# Minibinder design against a J domain-containing protein

The target is a J domain-containing protein from Ectothiorhodospiraceae.

Target sequence: MSEYNHLYASALQNAVLDVLHRHPQGISEFELIRSLEDVEAIGIEQNSLRDPLSLFRTHFILFHYLYRLRERLRREGQDLDIHCLRIALKPYRTAEAGALDAYDSLAAYYLDLANLESVDAEDVEALLAAFWRRFRGRDQRAQALAVLGLQDPVAAAEIKQQYRRLVMRHHPDRGGEKETLQALNEAMAVLEIR

Starting binder sequence: MKEEKLEELLYKVFFVVMQIFIFPKIEDDEEKAELKEKLEEELEEIEEEMMEVLESSPEYIRDIRKKLLGDDEEEEEEEEE

Structure prediction before any mutation:
């Protein structure tokens, strides 16, 4: 029977409640995991960003038990805001007043342990890689705009006008340095503007 | 410390991205769209904070950025020796 799992679930729920009572304004998932690492009986360990599947597993298990804790709290007139950036206790009557919880579909997802077992490491890595490629592009764009003396938000027409003005100012025919012109052209290539 | 702040932000990105990409498994399209919009706004705020840390950072933080963001062109050329 699952009596053993019940004991671990209760220990985790009590440890989480202790942390949340110390943070009445709320606490992020990262901060909660860090606070729980000192509770050996729970089996939560520090995970590395270099192992995204292990980190996803920790996230899923924590949220699984957060949603179970929310159901327990609601029977006692309390509620739990569950969000990866903010986890906080609150009165249930406020949450029940005239509206379904917008995140009930998430509760259904996390309460189903089959969703943890169906996660593929390649899928987790692909999700993160897509985000990091986009973020790297934003960083590269910001650096290229800075070469032109610009900052987002800025339209492509304005970028092109600024480039033309800088090329005119720094053109070798006017005593400009070749390295300055090369930097301007490299910035335009990063921005993909002709 | 800036290193600890960057680590915190990277974990926050991980958790937000995970929730955004779980959406195909959520059946209610209206609830999914509202949550996705909210999470994307939060992710953008985290990205702006990360940009501020990276722009103000010494070369040490730049090395961490290369390791975590996969911007390794210069290192890959050196390793081809």

All structures and binding changes here are computed from modelled interfaces, and none is measured.

## The middle of helix 1 and the contacts of helices 2 and 3

Trial 1 makes the binder mutation Phe15Leu, and predicted affinity is lower than for the parent sequence, which is the starting design. In helix 1, Phe15 lies against target Glu29, Phe30, Ile33, Leu55, His59 and Cys84. Leucine still reaches Glu29, His59 and Cys84 but loses the rest, and the binder shifts on the target. Hydrophobicity alone seems insufficient here, probably because it takes the breadth of a ring to span the site.

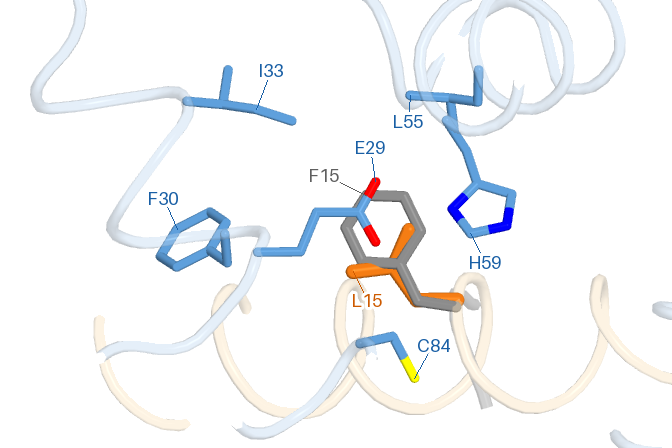
Binder mutation Phe15Leu beside target Glu29, Phe30, Ile33, Leu55, His59 and Cys84, with the old side chain in gray, the new one in orange and target residues in blue. Throughout, dashed lines are the polar contacts of just the one model drawn; the text goes by what most predictions agree on, which may be fewer bonds.

Trial 2, Leu69Lys, leaves predicted affinity about the same. The leucine, in binder helix 3, rests on target Trp132, whereas the lysine finds no lasting partner. Since that contact can be given up, it appears to contribute little, and the parent sequence stays as it is.

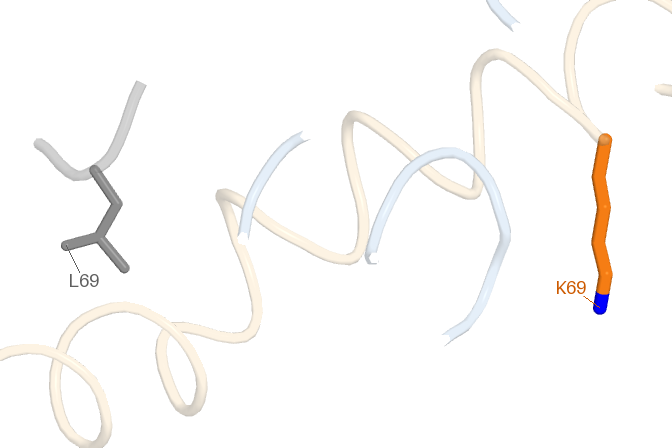
Binder mutation Leu69Lys, with the old binder laid onto the new pose and no target residue near enough to draw.

With Glu31Met in trial 3, predicted affinity is again essentially unchanged. Both side chains touch target Ala102 from binder helix 2. Nearby, binder Glu34 and Leu35 also come to touch Ala102, while binder Glu42 loses its hydrogen bond to target His83. A small alanine offers little surface to bury, which may be why a more hydrophobic partner gains nothing.

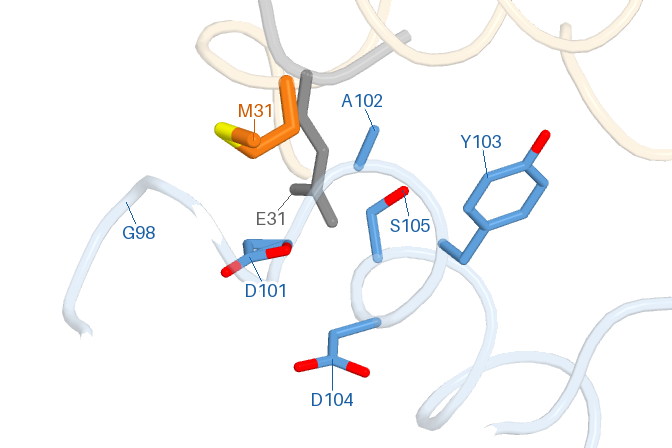
Binder mutation Glu31Met with target Gly98, Asp101, Ala102, Tyr103, Asp104 and Ser105.

Trial 4 introduces Phe15Gly, which is expected to give a weaker binder. With no side chain, the position only grazes target His59 and Cys84. The binder shifts, and its Tyr11 loses a hydrogen bond to the backbone of target Asn47. A new salt bridge from binder Glu4 to target Arg34 does not make up the difference. The vacated space is the likely cause, and glycine's flexibility may also loosen the helix.

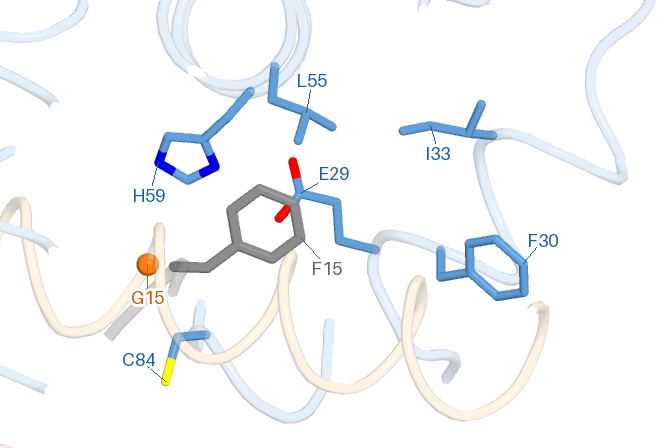
Binder mutation Phe15Gly with target Glu29, Phe30, Ile33, Leu55, His59 and Cys84.

The charge reversal Glu47Lys, in trial 5, makes no real difference to predicted affinity. In binder helix 2, Glu47 lies against target Phe131 and Phe135 and forms salt bridges with Arg134 and Arg138. Lysine gives up the bridges but keeps both phenylalanine contacts and lies alongside Arg138. This suggests that the nonpolar stem of the side chain matters more than its charged tip. The parent sequence retains Glu47.

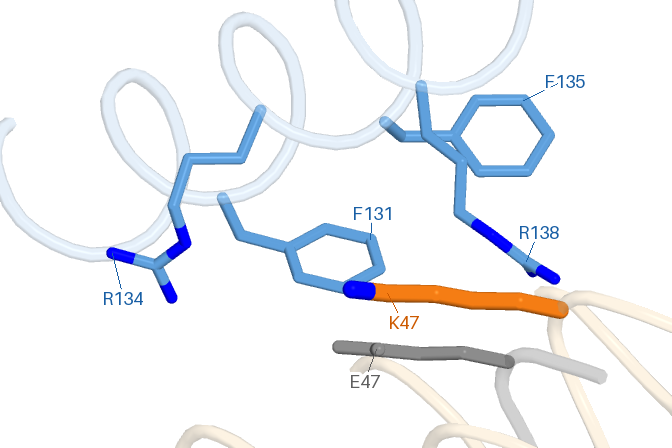
Binder mutation Glu47Lys with target Phe131, Arg134, Phe135 and Arg138.

## The aromatic face of helix 1

In trial 6 the mutation is Phe15Ser, and predicted affinity is lower. Serine makes a hydrogen bond to target Glu29 and still touches Cys84, but the ring's contacts with Phe30, Ile33, Leu55 and His59 are gone. Leucine, glycine and serine differ widely in chemistry, yet all lose Phe30, Ile33 and Leu55. That shared loss is the simplest explanation for their outcomes, and a new hydrogen bond does not appear to replace it.

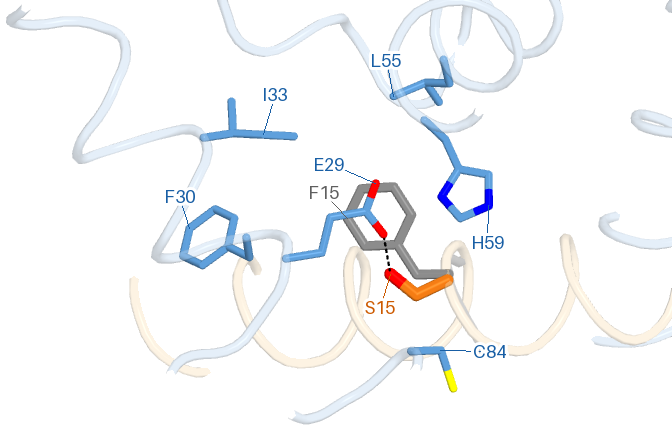
Binder mutation Phe15Ser with target Glu29, Phe30, Ile33, Leu55, His59 and Cys84.

Trial 7 tests Tyr11Leu, one helical turn away, and predicted affinity holds level. The tyrosine sits against target Phe30, Leu49 and Leu55 and hydrogen bonds to the backbone of Asn47. Leucine cannot make that bond, but it preserves the hydrophobic contacts and adds target Ile44. Neither the ring nor the hydroxyl seems essential so long as this patch stays covered. With no gain, the mutation is not carried forward.

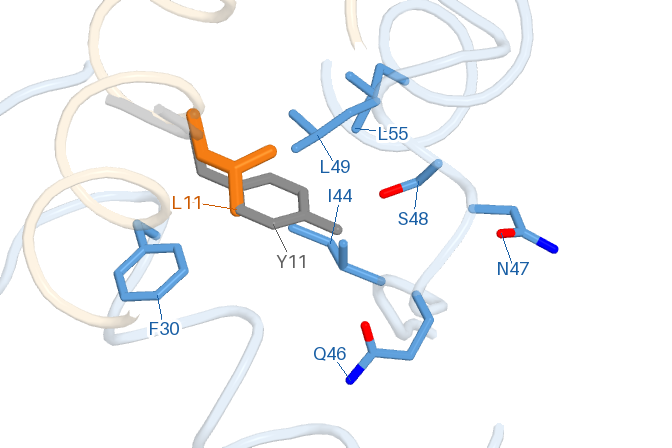
Binder mutation Tyr11Leu with target Phe30, Ile44, Gln46, Asn47, Ser48, Leu49 and Leu55.

Phe14Arg, in trial 8, is expected to make the design a weaker binder. Phe14 occupies a nonpolar site formed by target Leu49, Pro52, Leu55, Phe56 and Leu128, of which arginine reaches only Leu55 and Leu128. Earlier in the helix, binder Leu10 comes away from target Leu49, and binder Tyr11 loses its hydrogen bond. A charged group is costly to remove from water, and with no acidic partner among these residues, that cost probably goes unrepaid.

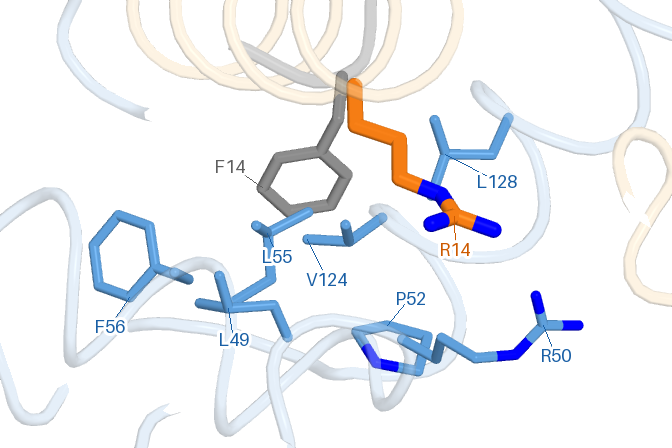
Binder mutation Phe14Arg with target Leu49, Arg50, Pro52, Leu55, Phe56, Val124 and Leu128.

## Around target Arg138 and Leu49

Trial 9 shortens an acidic side chain in binder helix 2 with Glu48Asp, and predicted affinity is much the same. Aspartate forms the same salt bridge to target Arg138 as glutamate. The long, flexible arginine can presumably accommodate either length.

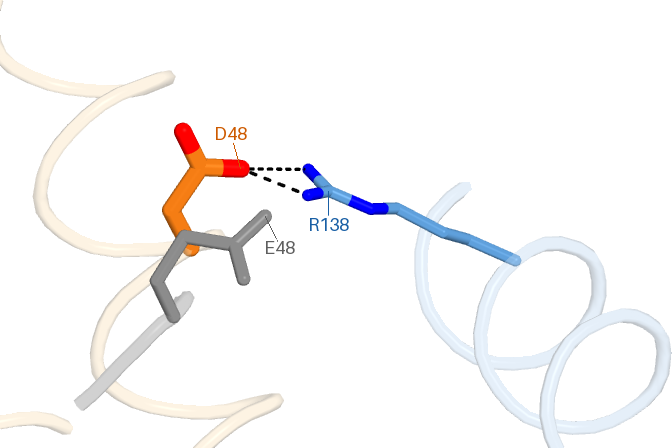
Binder mutation Glu48Asp with target Arg138.

For Tyr11His, trial 10, predicted affinity is lower than that of the parent sequence. Histidine keeps target Phe30 and Leu49 and touches Gln46, but loses both Leu55 and the hydrogen bond to Asn47. The leucine variant also lacks that bond and suffers no predicted penalty, so the bond alone is an unlikely explanation. More plausibly, histidine's smaller, more polar ring covers the hydrophobic patch poorly.

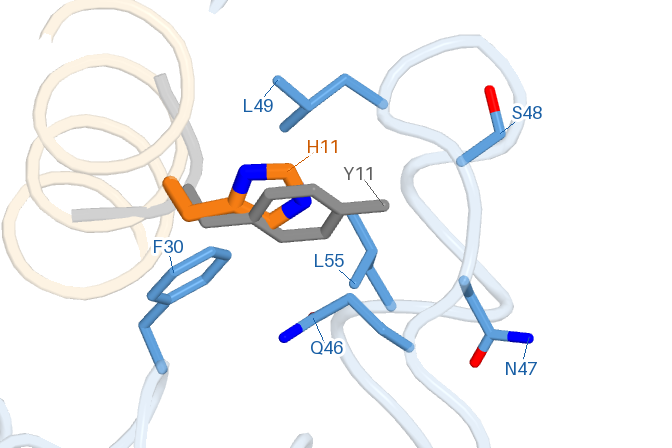
Binder mutation Tyr11His with target Phe30, Gln46, Asn47, Ser48, Leu49 and Leu55.

Trial 11 removes a charge with Glu48Met, and predicted affinity does not appreciably move. The salt bridge to target Arg138 disappears, and methionine makes no consistent contact in its place. Together with the aspartate result, this implies that the bridge is dispensable, as is common for ion pairs that compete with water. Neither substitution is kept.

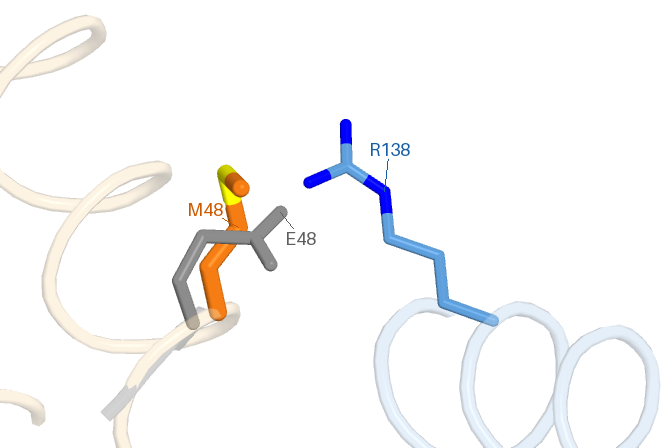
Binder mutation Glu48Met with target Arg138.

In trial 12, Glu47Pro is expected to yield a much weaker binder. The variant has no reliably predicted placement on the target, so its contacts cannot be compared with those of glutamate. Lost salt bridges are unlikely to be the reason, because lysine loses them too. Proline lacks the backbone amide hydrogen that a helix needs, and it probably distorts helix 2 where the binder meets target Phe131 and Phe135.

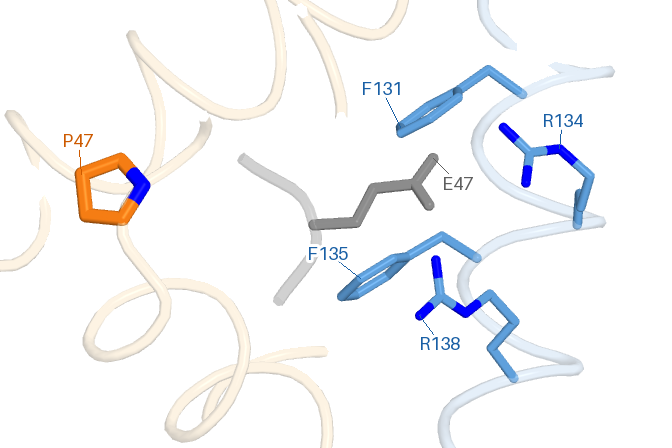
Binder mutation Glu47Pro laid onto the earlier design's pose, with target Phe131, Arg134, Phe135 and Arg138.

## Helix 3 and the length of helix 1

Trial 13 makes Asp71Ile in binder helix 3, and predicted affinity is higher. Neither residue holds a stable contact with the target. Elsewhere, binder Met18 trades target Leu128 for His59, but that trade also occurs with Phe15Ser, and the contacts do not explain the gain. An indirect effect on the binder's own helix or its strongly acidic tail is possible. Ile71 becomes part of the parent sequence.

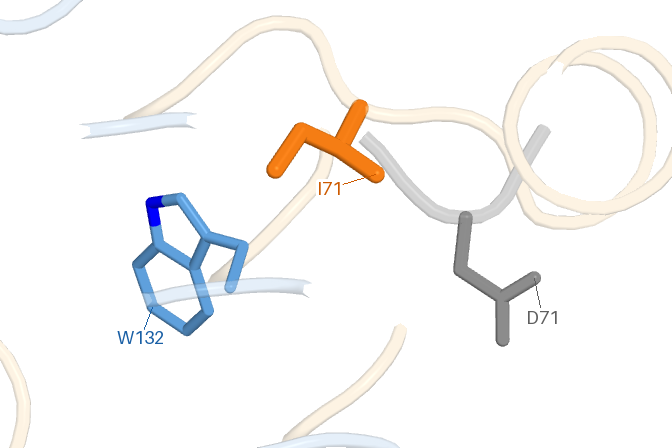
Binder mutation Asp71Ile, with the old binder laid onto the new pose and target Trp132 drawn.

Against this new parent sequence, Gln19Glu in trial 14 is expected to be a weaker binder. Glutamine touches target Cys84 from binder helix 1, and glutamate keeps that contact while adding a hydrogen bond to the Cys84 backbone. The contacts therefore give no evident reason for the drop. The side chains are nearly the same shape, so the likeliest cost is placing a negative charge in a partly sheltered spot. Gln19 stays.

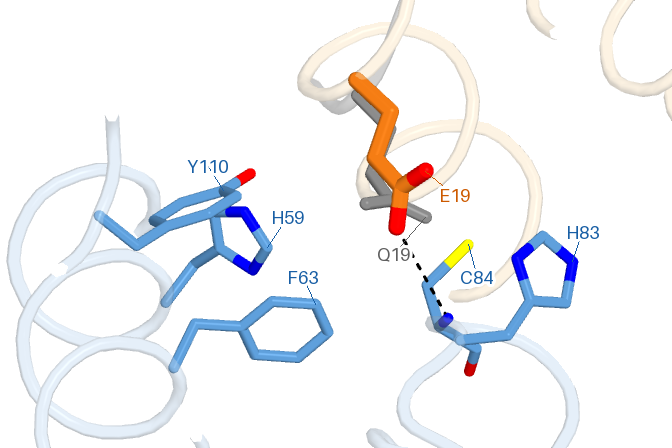
Binder mutation Gln19Glu with target His59, Phe63, His83, Cys84 and Tyr110.

Trial 15 brings Ile22Ala, and predicted affinity is higher than for the parent sequence. Near the end of binder helix 1, isoleucine touches target Phe56, Leu106, Tyr109 and Tyr110, while alanine touches only Tyr109. The binder settles into a different position, in which its Phe14 gains target Phe56 and Val124 and its Met18 returns from His59 to Leu128. Isoleucine's bulk may hinder the seating of the helix, so that trimming it lets other side chains fit better. Ala22 joins Ile71 in the parent sequence.

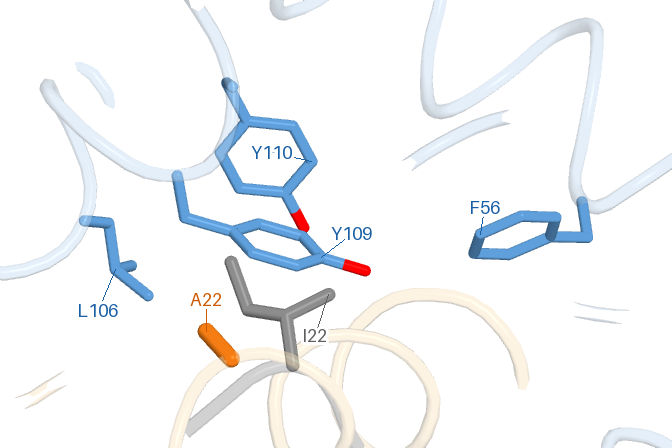
Binder mutation Ile22Ala with target Phe56, Leu106, Tyr109 and Tyr110.

Trial 16 adds a hydroxyl through Phe14Tyr, with no clear change in predicted affinity. Tyrosine retains target Leu49, Leu55 and Leu128 but loses Pro52, Phe56 and Val124. Binder Met18 also moves from target Val124 and Leu128 to Leu55. Arginine loses Pro52 and Phe56 as well, so the difference in outcome probably lies in tyrosine being an uncharged ring rather than in the contacts lost. The parent sequence keeps Phe14.

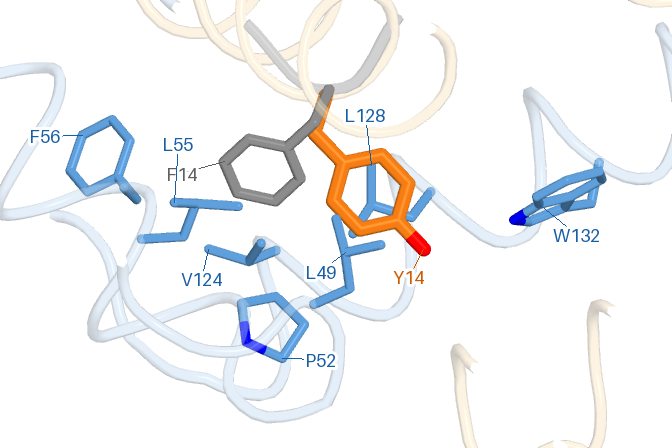
Binder mutation Phe14Tyr with target Leu49, Pro52, Leu55, Phe56, Val124, Leu128 and Trp132.

With Ala22Val in trial 17, the design is expected to bind about as well as the parent sequence. Valine keeps target Tyr109 and recovers Leu106 and Tyr110, while binder Gln19 loses its contacts with target Cys84 and Leu106. Unlike isoleucine, valine does not reach target Phe56. The site seems to have room for a modest side chain without rewarding the extra contact, and alanine is retained.

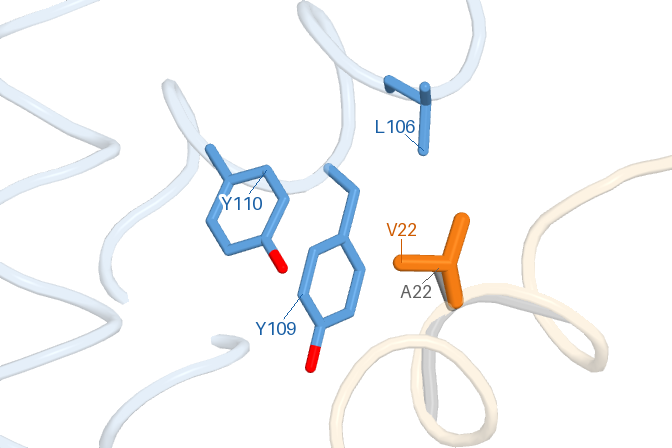
Binder mutation Ala22Val with target Leu106, Tyr109 and Tyr110.

## The whole interface

The best design carries Ile22Ala + Asp71Ile. Its predicted affinity is much higher than that of the starting design, and its interface is modelled with confidence.

Final binder sequence: MKEEKLEELLYKVFFVVMQIFAFPKIEDDEEKAELKEKLEEELEEIEEEMMEVLESSPEYIRDIRKKLLGIDEEEEEEEEE

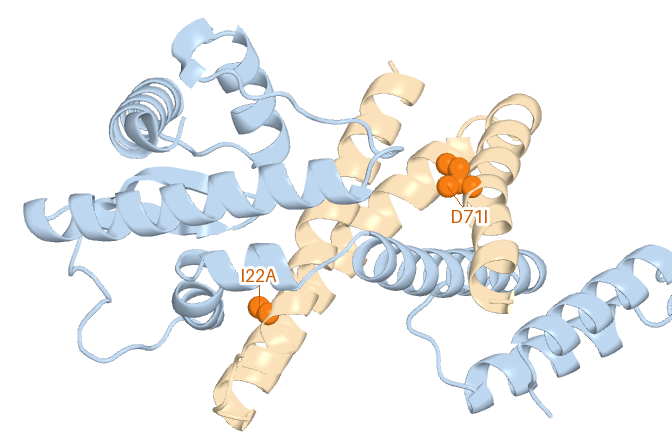
The whole final complex, with the target in pale blue, the binder in pale orange and the side chains that differ from the start as orange spheres.

The predictions favor a hydrophobic face on binder helix 1 as the core of the interface. Position 15 does best with phenylalanine, which reaches target Phe30, Ile33 and Leu55 where smaller residues fall short. Position 14 suits an uncharged aromatic ring against target Leu49, Leu55 and Leu128, and position 11 accepts tyrosine or leucine over target Phe30, Leu49 and Leu55. Binder Met18 and Phe21 extend this face toward target Phe56 and Val124, though neither is tested by mutation.

Further along, the predictions prefer neutral glutamine to glutamate at binder position 19, and a small residue, alanine or valine, to isoleucine at position 22. They also favor isoleucine over aspartate at position 71, for reasons that remain unclear. Binder helix 2 appears to need an unbroken backbone across target Phe131 and Phe135, while its salt bridges from positions 47 and 48 are individually optional. Positions 31 and 69 tolerate the substitutions tried.

The changes to avoid, on these predictions, are shrinking binder Phe15, putting a charge at positions 14 or 19, placing a polar ring such as histidine at position 11, crowding position 22 and introducing proline into helix 2 at position 47.